Sequence changes in a nanobody against a DUF6794 domain-containing protein

The target is a DUF6794 domain-containing protein from Bacteroidota.

Target sequence: MKIILILSAFFIVGQCFAQDPVSDEQSFEERYARNIKKSRINGVYIPKNLDEAMMEVEALSTEEALAKFKSGEEEIVAKRLHFGLGRWIIYNWNLYEGSRFSHYLKELGINHPDDQAKFVIVSLHRKLNNLPLEIDQQISEFQKAREKERLDKIKVIKEEKRIRQNEVP

Starting nanobody, numbered sequentially along the chain: QVQLQESGGGLVQAGGSLRLSCAASGTIDDIALFGWYRQAPGKERELVAGIQSDGSFIYADSVKSRFTISRDNAKNTVYLQMNSLKPEDTAVYYCAAWDSKDMLGDYWGQGTQVTVSS

Predicted complex (target, then binder):
Amino acid sequence: MKIILILSAFFIVGQCFAQDPVSDEQSFEERYARNIKKSRINGVYIPKNLDEAMMEVEALSTEEALAKFKSGEEEIVAKRLHFGLGRWIIYNWNLYEGSRFSHYLKELGINHPDDQAKFVIVSLHRKLNNLPLEIDQQISEFQKAREKERLDKIKVIKEEKRIRQNEVP
Amino acid sequence: QVQLQESGGGLVQAGGSLRLSCAASGTIDDIALFGWYRQAPGKERELVAGIQSDGSFIYADSVKSRFTISRDNAKNTVYLQMNSLKPEDTAVYYCAAWDSKDMLGDYWGQGTQVTVSS
């Protein structure tokens, strides 16, 4: 059945196609270069900047949902919507594979798709509450958090190496 | 309007198992996304597991391989099977759902307490 063949192709990340003599990195770069020029991917309009992204989310929402979202505390609503709207943004705006929107966000210094989606959600919340977006501060916080995560992983790797080196046959 | 009701919480010893249920009722024909969140005392609410729009599952790293999310569409019920429970899993567990036609339209249950004793 075609659905079974789709599953046999579970090749979202290059099953049989990953054995292509051209590296997966080169194939990704070619797709990325094409994707960042498109205004639509898989029939979905791709916003070109933050303003358009916020307009699209508003268009996908009822007045009741916007009012509820607006009235919540920023940190709480951002976490609450991470796996609803956040995942929708990542998937439909092609943030993993690349799009003109992910390219715009990377040029701002926001590289992780979860941070890219959070940036849209938090900015919309501030806009609806007539607050400054504080884009530079948001970017700085994302970068700081990712650097801390990187440093924490290095500490874990170093501790694992130290433990391994102390093992005795 | 959608209403979510969690059940299945309780007290369990470390290493034990619990199965949480979230029954959805109301105008629920197009609920696209379900998630389980938890909030420990003095901590922020965090995602535990979710069912994404393409039907795939996602898990927090802290519960991966120990917890399993599943869905029974006939009963409009989502489950969280929690195995190998640890004291740090102690929290109020919340079910959440998102409307396929209103992505800012989220719905939350009242929560169910899970307590894991050492």

The structures here are computer models, and whether a change strengthens, weakens or preserves binding is likewise judged by computation, not measured.

1. The mutant D102→Y + M103→L is predicted to bind more weakly than the starting design, which stays the working design. Both residues sit in CDR3. In the working design, D102 hydrogen-bonds to the target's T62, at both its side chain and its backbone, and touches S61, while M103 lies against the target's L85 and W88. The model of the mutant is too uncertain to show where the new side chains go. Tyrosine is much larger than aspartate, so it may not fit the space beside T62, but the pair does not separate the two effects.

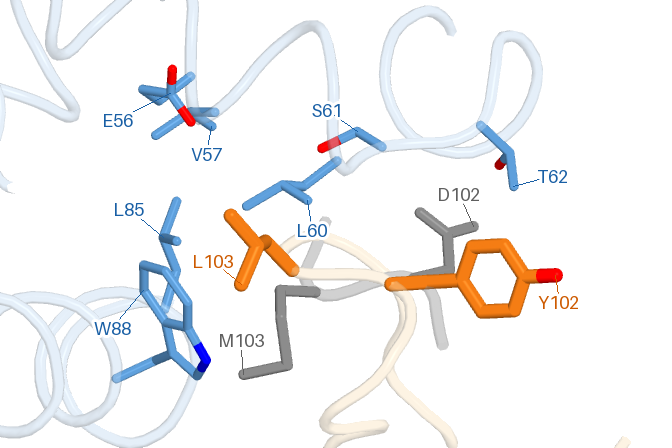
Close-up of D102→Y and M103→L near the target's S61, T62, L85 and W88, with the old side chains gray, the new ones orange and the target's residues blue. Dashes in these pictures mark polar contacts in a single prediction; the text goes by what most predictions agree on, which may be fewer bonds.

2. Replacing Q52 in CDR2 and L104 in CDR3, as Q52→L + L104→I, is expected to reduce affinity, and neither replacement is kept. Q52 hydrogen-bonds to the target's R87 and rests against it. L104 fills a greasy pocket formed by the target's V57, A65, L66 and F69, with S61 at its edge. No reliable contacts can be read for the mutant. Leucine cannot form a side-chain hydrogen bond to R87, which may account for part of the loss; the share due to isoleucine is unknown.

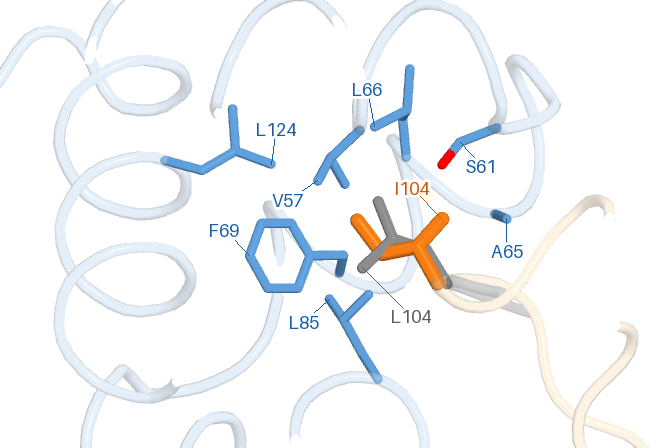
Close-up of L104→I near the target's V57, A65, L66 and F69.

3. The triple CDR3 mutant L104→K + G105→L + D106→E ranks far worse in the predictions, so the working design is unchanged. Before the replacements, L104 occupies its hydrophobic pocket, G105 only grazes the target's A65, and D106 forms salt bridges with the target's K68 and R80. The mutant's own interface is not modelled with confidence. Glutamate keeps the negative charge of aspartate, whereas lysine brings a positive charge to a greasy pocket. That mismatch is a plausible cause, although no single replacement is tested alone.

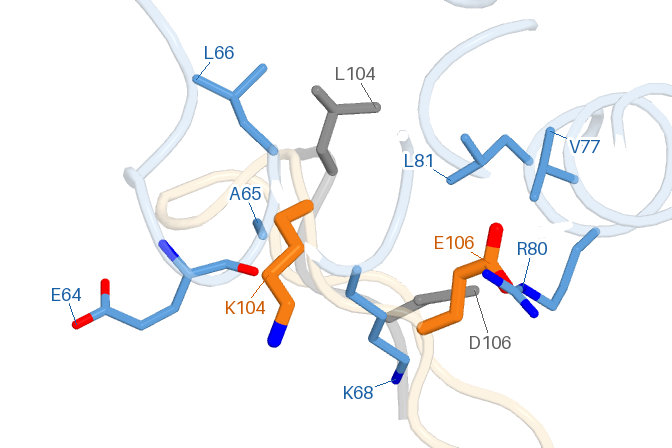
Close-up of L104→K and D106→E, with the mutant laid onto the earlier design's pose, near the target's A65, L66, K68 and R80.

4. The mutant W98→T + D102→L, again in CDR3, is predicted to bind much more weakly, and the working design stands. W98 lies against the target's G84, and D102 makes its hydrogen bonds to T62. Where threonine and leucine settle cannot be said from the model. Threonine is far smaller than tryptophan, and leucine cannot hydrogen-bond through its side chain, so both original contacts are probably weakened. Which loss matters more is not resolved.

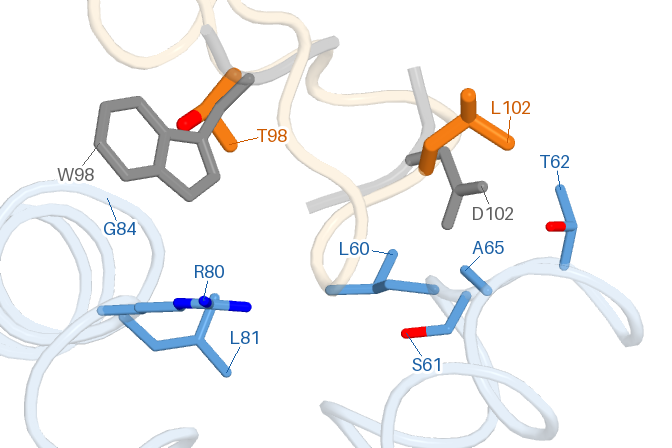
Close-up of W98→T and D102→L near the target's S61, T62 and G84.

5. The CDR3 mutant M103→I + G105→Y is expected to leave affinity about where it was, and the working design is not replaced. I103 still lies against the target's L85 and W88, as M103 does. Y105 gains contact with E64 and A65, where glycine offers almost nothing. Against that, binder residue Y37 loses a hydrogen bond to the backbone of R80, and D106 no longer touches L81. The gains and losses may simply offset each other.

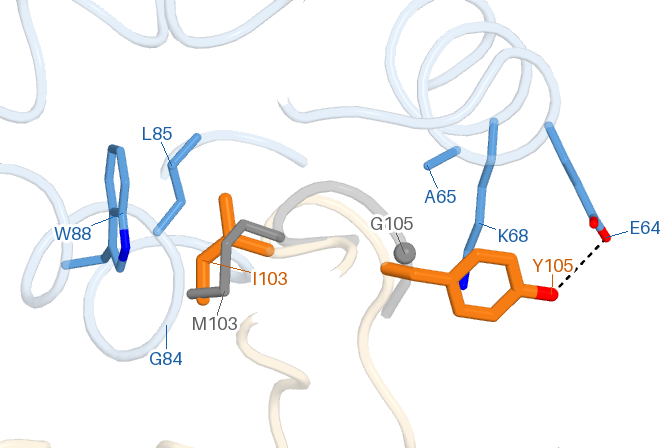
Close-up of M103→I and G105→Y near the target's E64, A65, L85 and W88.

6. The mutant A32→F + I58→L is predicted to boost binding by a large margin, and both replacements are carried forward. A32, in CDR1, has no steady contact with the target; F32 reaches G84 and W88. In CDR2, L58 keeps the contact with F83 that I58 already has. The whole pose shifts: L33 now touches R87 and L104 reaches L124, while Y37 loses its hydrogen bond to the backbone of R80 and D106 its backbone hydrogen bond to K68. The new aromatic surface at position 32 is a likely contributor, but I58→L is never tested apart from it.

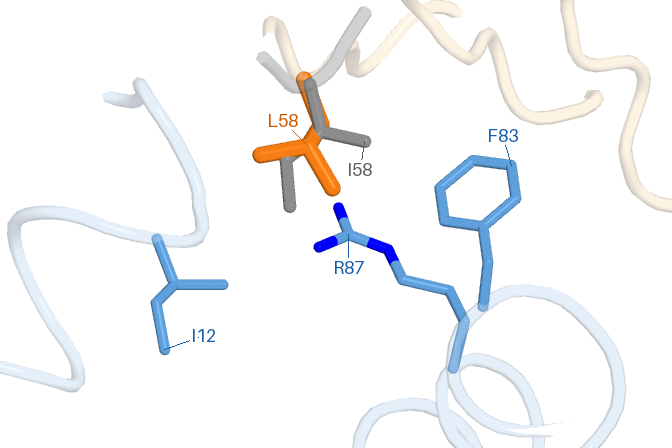
Close-up of I58→L near the target's F83 and R87.

7. In CDR3, W98→F + K101→R + L104→F is predicted to diminish binding severely, so the new working design remains. F98 keeps the contacts of W98 with the target's F83 and G84, and R101 gains a backbone hydrogen bond to T62. F104, however, leaves V57, S61 and L124 and turns toward L81 and L85 as the pose shifts. L33 and L47 lose F83, and Q52 loses its hydrogen bond to R87. Phenylalanine is bulkier than leucine and may not fit the pocket as leucine does, though three replacements change together.

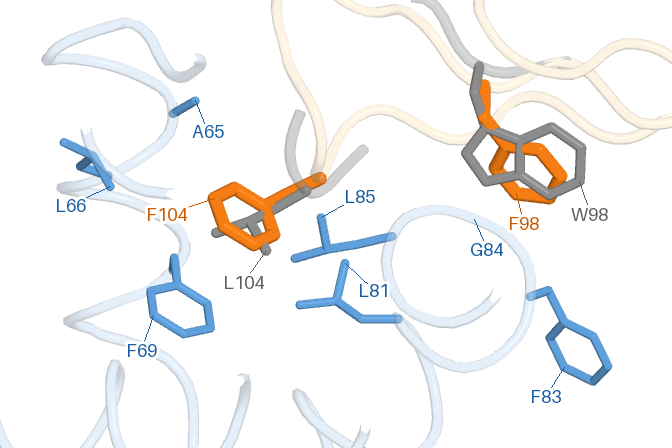
Close-up of W98→F and L104→F, with the old binder laid onto the new pose, near the target's A65, L66, F83 and G84.

8. The mutant Q52→W + D102→T ranks much worse by prediction and is not kept. In the working design, Q52 in CDR2 hydrogen-bonds to the target's R87, and D102 in CDR3 hydrogen-bonds to T62 and, backbone to backbone, to L60. The mutant gives no dependable picture of either site. Tryptophan lacks glutamine's amide and is far bulkier, while threonine is polar but shorter than aspartate; either change could disturb these bonds.

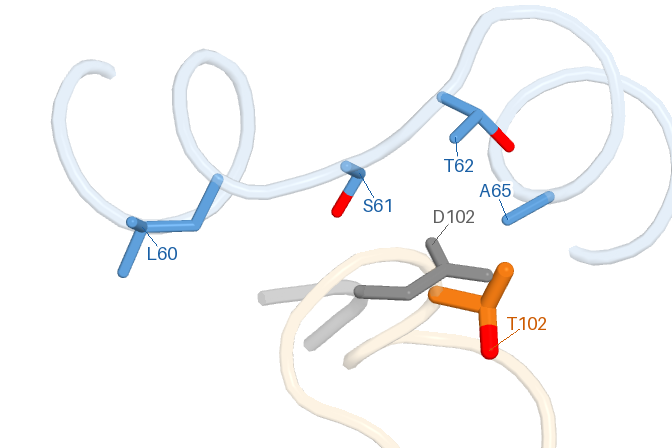
Close-up of D102→T near the target's L60, S61 and T62.

9. Introducing two arginines, L33→R in CDR1 and F57→R in CDR2, is expected to hurt binding badly, and the working design is retained. L33 touches the target's F83, G84 and R87. R33 still touches F83 and adds a hydrogen bond to its backbone, but its positive charge lies close to that of R87, and Q52 loses its hydrogen bond to the same residue. Position 57 has no steady contact before or after. Repulsion between like charges at position 33 is therefore the likelier cause, though not an isolated one.

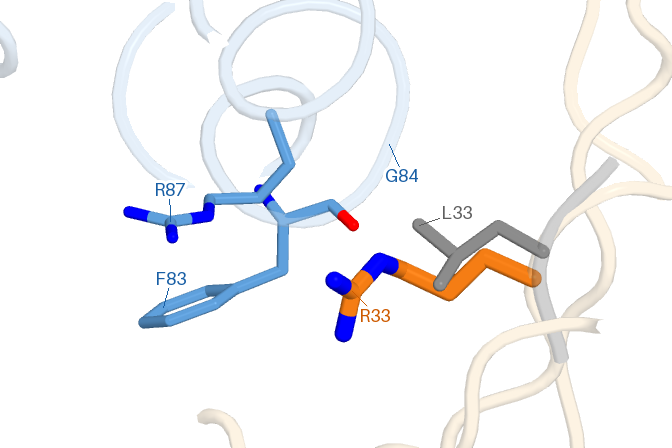
Close-up of L33→R near the target's F83, G84 and R87.

10. S100→M + D102→S, both in CDR3, is predicted to bind much more weakly and is set aside. M100 makes firmer contact with the target's W88 than S100, which only skims it. S102, by contrast, loses the hydrogen bonds of D102 to T62 and L60 and is left with marginal contact. M103 also loses its backbone hydrogen bond to L60, and L104 its contact with L124. Serine is probably too short to replace aspartate here, and the added contact at W88 does not make up for the combined losses.

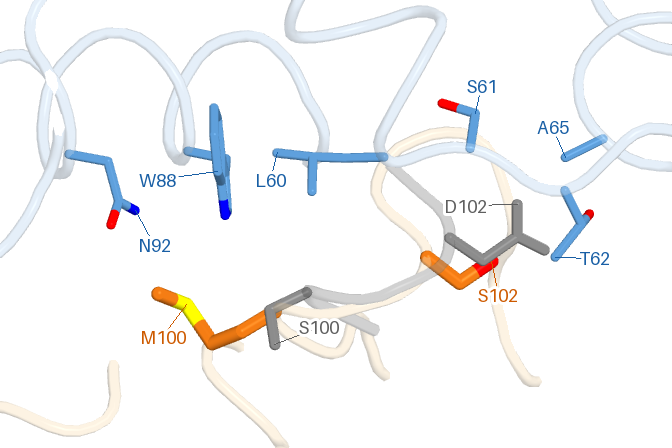
Close-up of S100→M and D102→S near the target's L60, T62 and W88.

11. The CDR3 mutant W98→I + D106→W ranks far below the working design in the predictions, and neither replacement is adopted. W98 covers the target's F83 and G84, and D106 holds salt bridges with K68 and R80. How the mutant would sit is not predicted with any confidence. Isoleucine is smaller than tryptophan and may leave part of F83 and G84 uncovered; the effect of tryptophan at 106 cannot be separated from this.

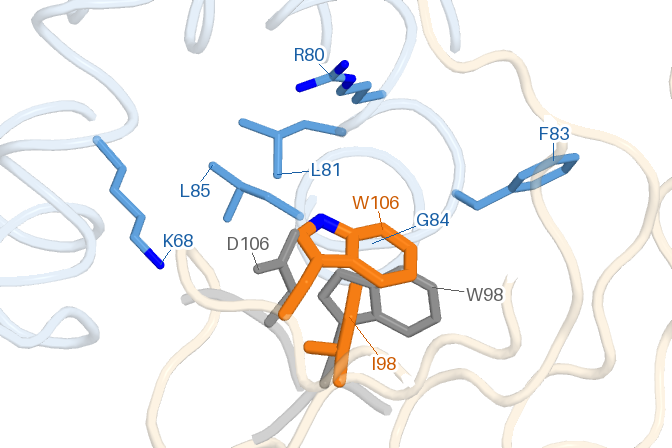
Close-up of W98→I and D106→W near the target's K68, R80, F83 and G84.

12. Combining D54→E in CDR2 with W98→V in CDR3 is expected to reduce affinity greatly, so the working design stays in place. D54 hydrogen-bonds to the target's Y91; E54 only lies against it. V98 loses F83 and scarcely reaches G84. The pose shifts, and F32 loses G84, L33 loses R87, and Q52 loses its hydrogen bond to R87. Valine's small size may explain the lost contact at position 98, but the wider shift cannot be assigned to one replacement.

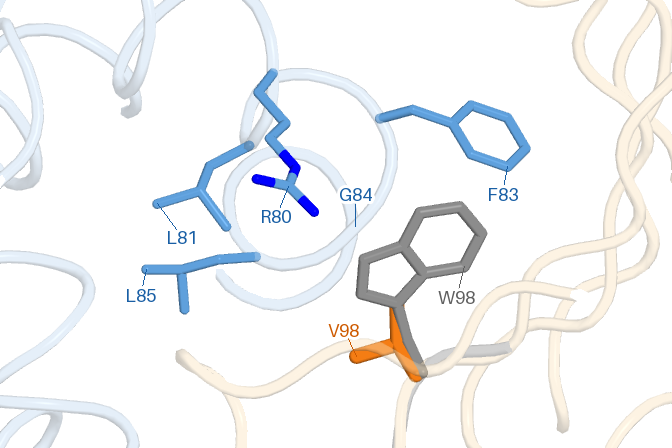
Close-up of W98→V near the target's F83 and G84.

13. The CDR3 mutant D102→N + M103→L is predicted to bind more tightly and becomes the working design. N102 keeps every contact of D102, including the hydrogen bonds to the target's T62 and L60. L103 keeps L60, L85 and W88 and adds V57. Asparagine is polar and nearly the same size as aspartate, which fits the preserved contacts. M103→L also appears in the first mutant, beside tyrosine at 102, and ranks worse there, so its effect may depend on its neighbor or on the different starting design.

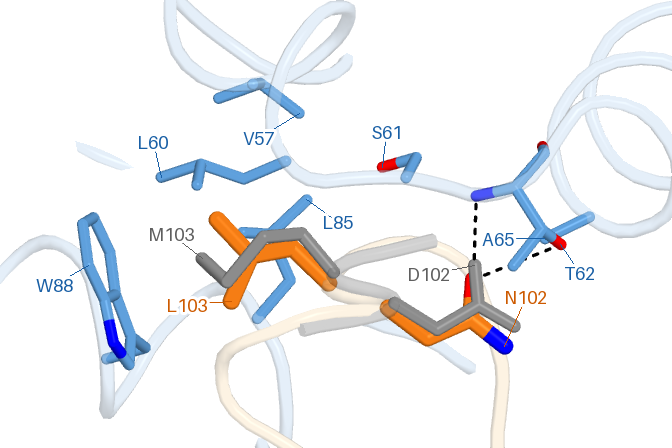
Close-up of D102→N and M103→L near the target's V57, L60, T62, L85 and W88.

14. The mutant L33→T + S56→Y + D106→L is expected to help binding, and all three replacements enter the working design. In CDR1, T33 hydrogen-bonds to the backbone of the target's F83 and touches F83 and G84. In CDR2, Y56 covers F83 and R87, where S56 has no steady contact. In CDR3, L106 gives up the salt bridge with R80 but still lies against it. F32 gains R87 and Y91, while N102 loses its backbone hydrogen bond to L60. The added aromatic contact at 56 may outweigh the lost charge pair, though the three effects are not separated.

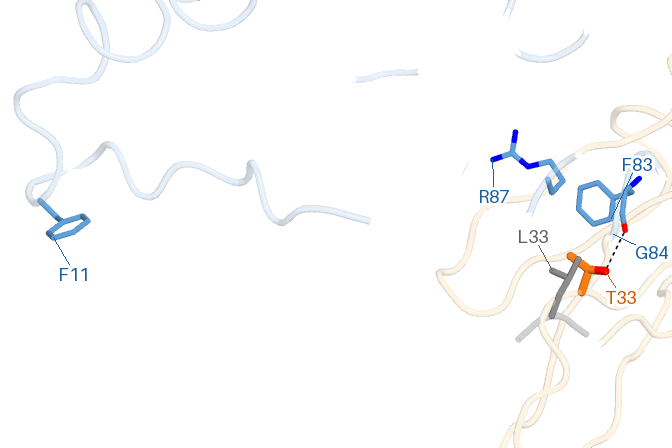
Close-up of L33→T near the target's F83, G84 and R87.

15. The mutant F32→L + Y56→I is predicted to weaken binding strongly, and the working design is kept. F32 in CDR1 touches the target's R87, W88 and Y91; L32 has no steady contact. Y56 in CDR2 covers F83 and R87, which I56 hardly reaches. Q52 gains a hydrogen bond to the backbone of F83, but T33 loses its own. Both replacements remove an aromatic ring, a likely shared cause, although their separate shares are unknown.

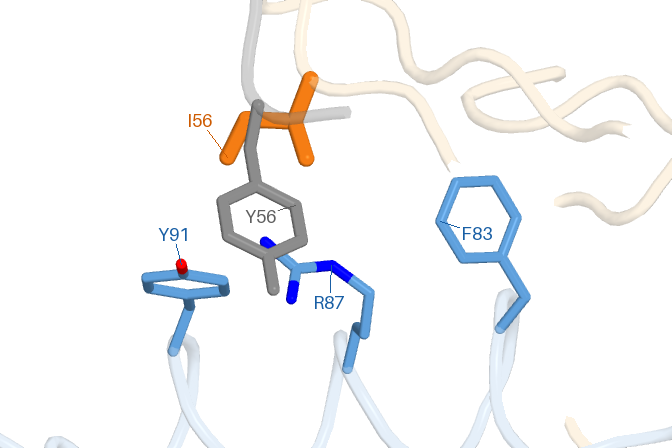
Close-up of Y56→I near the target's F83, R87 and Y91.

The best design overall is the fourteenth mutant, predicted to bind far more tightly than the starting design. It carries A32→F, L33→T, S56→Y, I58→L, D102→N, M103→L and D106→L.

Final sequence: QVQLQESGGGLVQAGGSLRLSCAASGTIDDIFTFGWYRQAPGKERELVAGIQSDGYFLYADSVKSRFTISRDNAKNTVYLQMNSLKPEDTAVYYCAAWDSKNLLGLYWGQGTQVTVSS

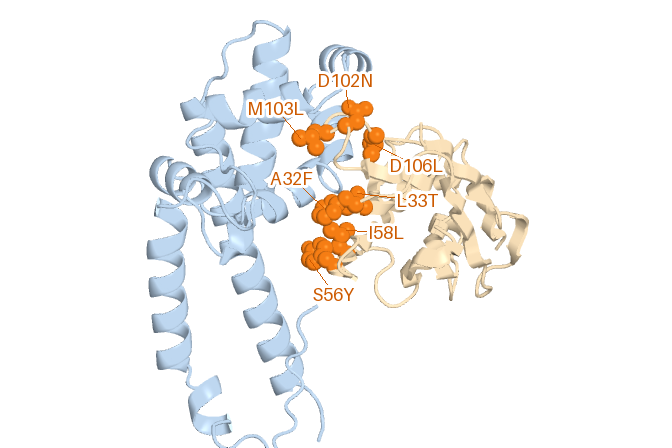
The whole final complex, with the target pale blue, the binder pale orange and the side chains that differ from the start shown as orange spheres.

What this target wants from a binder

The predictions favor a greasy CDR3 core flanked by aromatic side chains. Leucine at 104 suits the pocket of V57, A65, L66, F69 and L124; lysine, isoleucine and phenylalanine all appear there in weaker-ranked mutants. Tryptophan at 98 is best left alone, since threonine, phenylalanine, isoleucine and valine each feature in much weaker ones. Position 103 needs a hydrophobic side chain against L85 and W88, and leucine serves in the best design.

Position 102 favors a polar side chain of aspartate's size, able to hydrogen-bond to T62: asparagine works, while serine, threonine, tyrosine and leucine all occur in losing pairs. Glutamine at 52 is worth keeping for its hydrogen bond to R87.

Around F83, R87, W88 and Y91, the predictions favor phenylalanine at 32 and tyrosine at 56, with threonine at 33 and leucine at 58. Added positive charge near R87 is best avoided. At 106, leucine beside R80 is acceptable in the best design, so a salt bridge there does not seem essential. Because every mutant combines replacements, these preferences describe combinations more securely than single positions.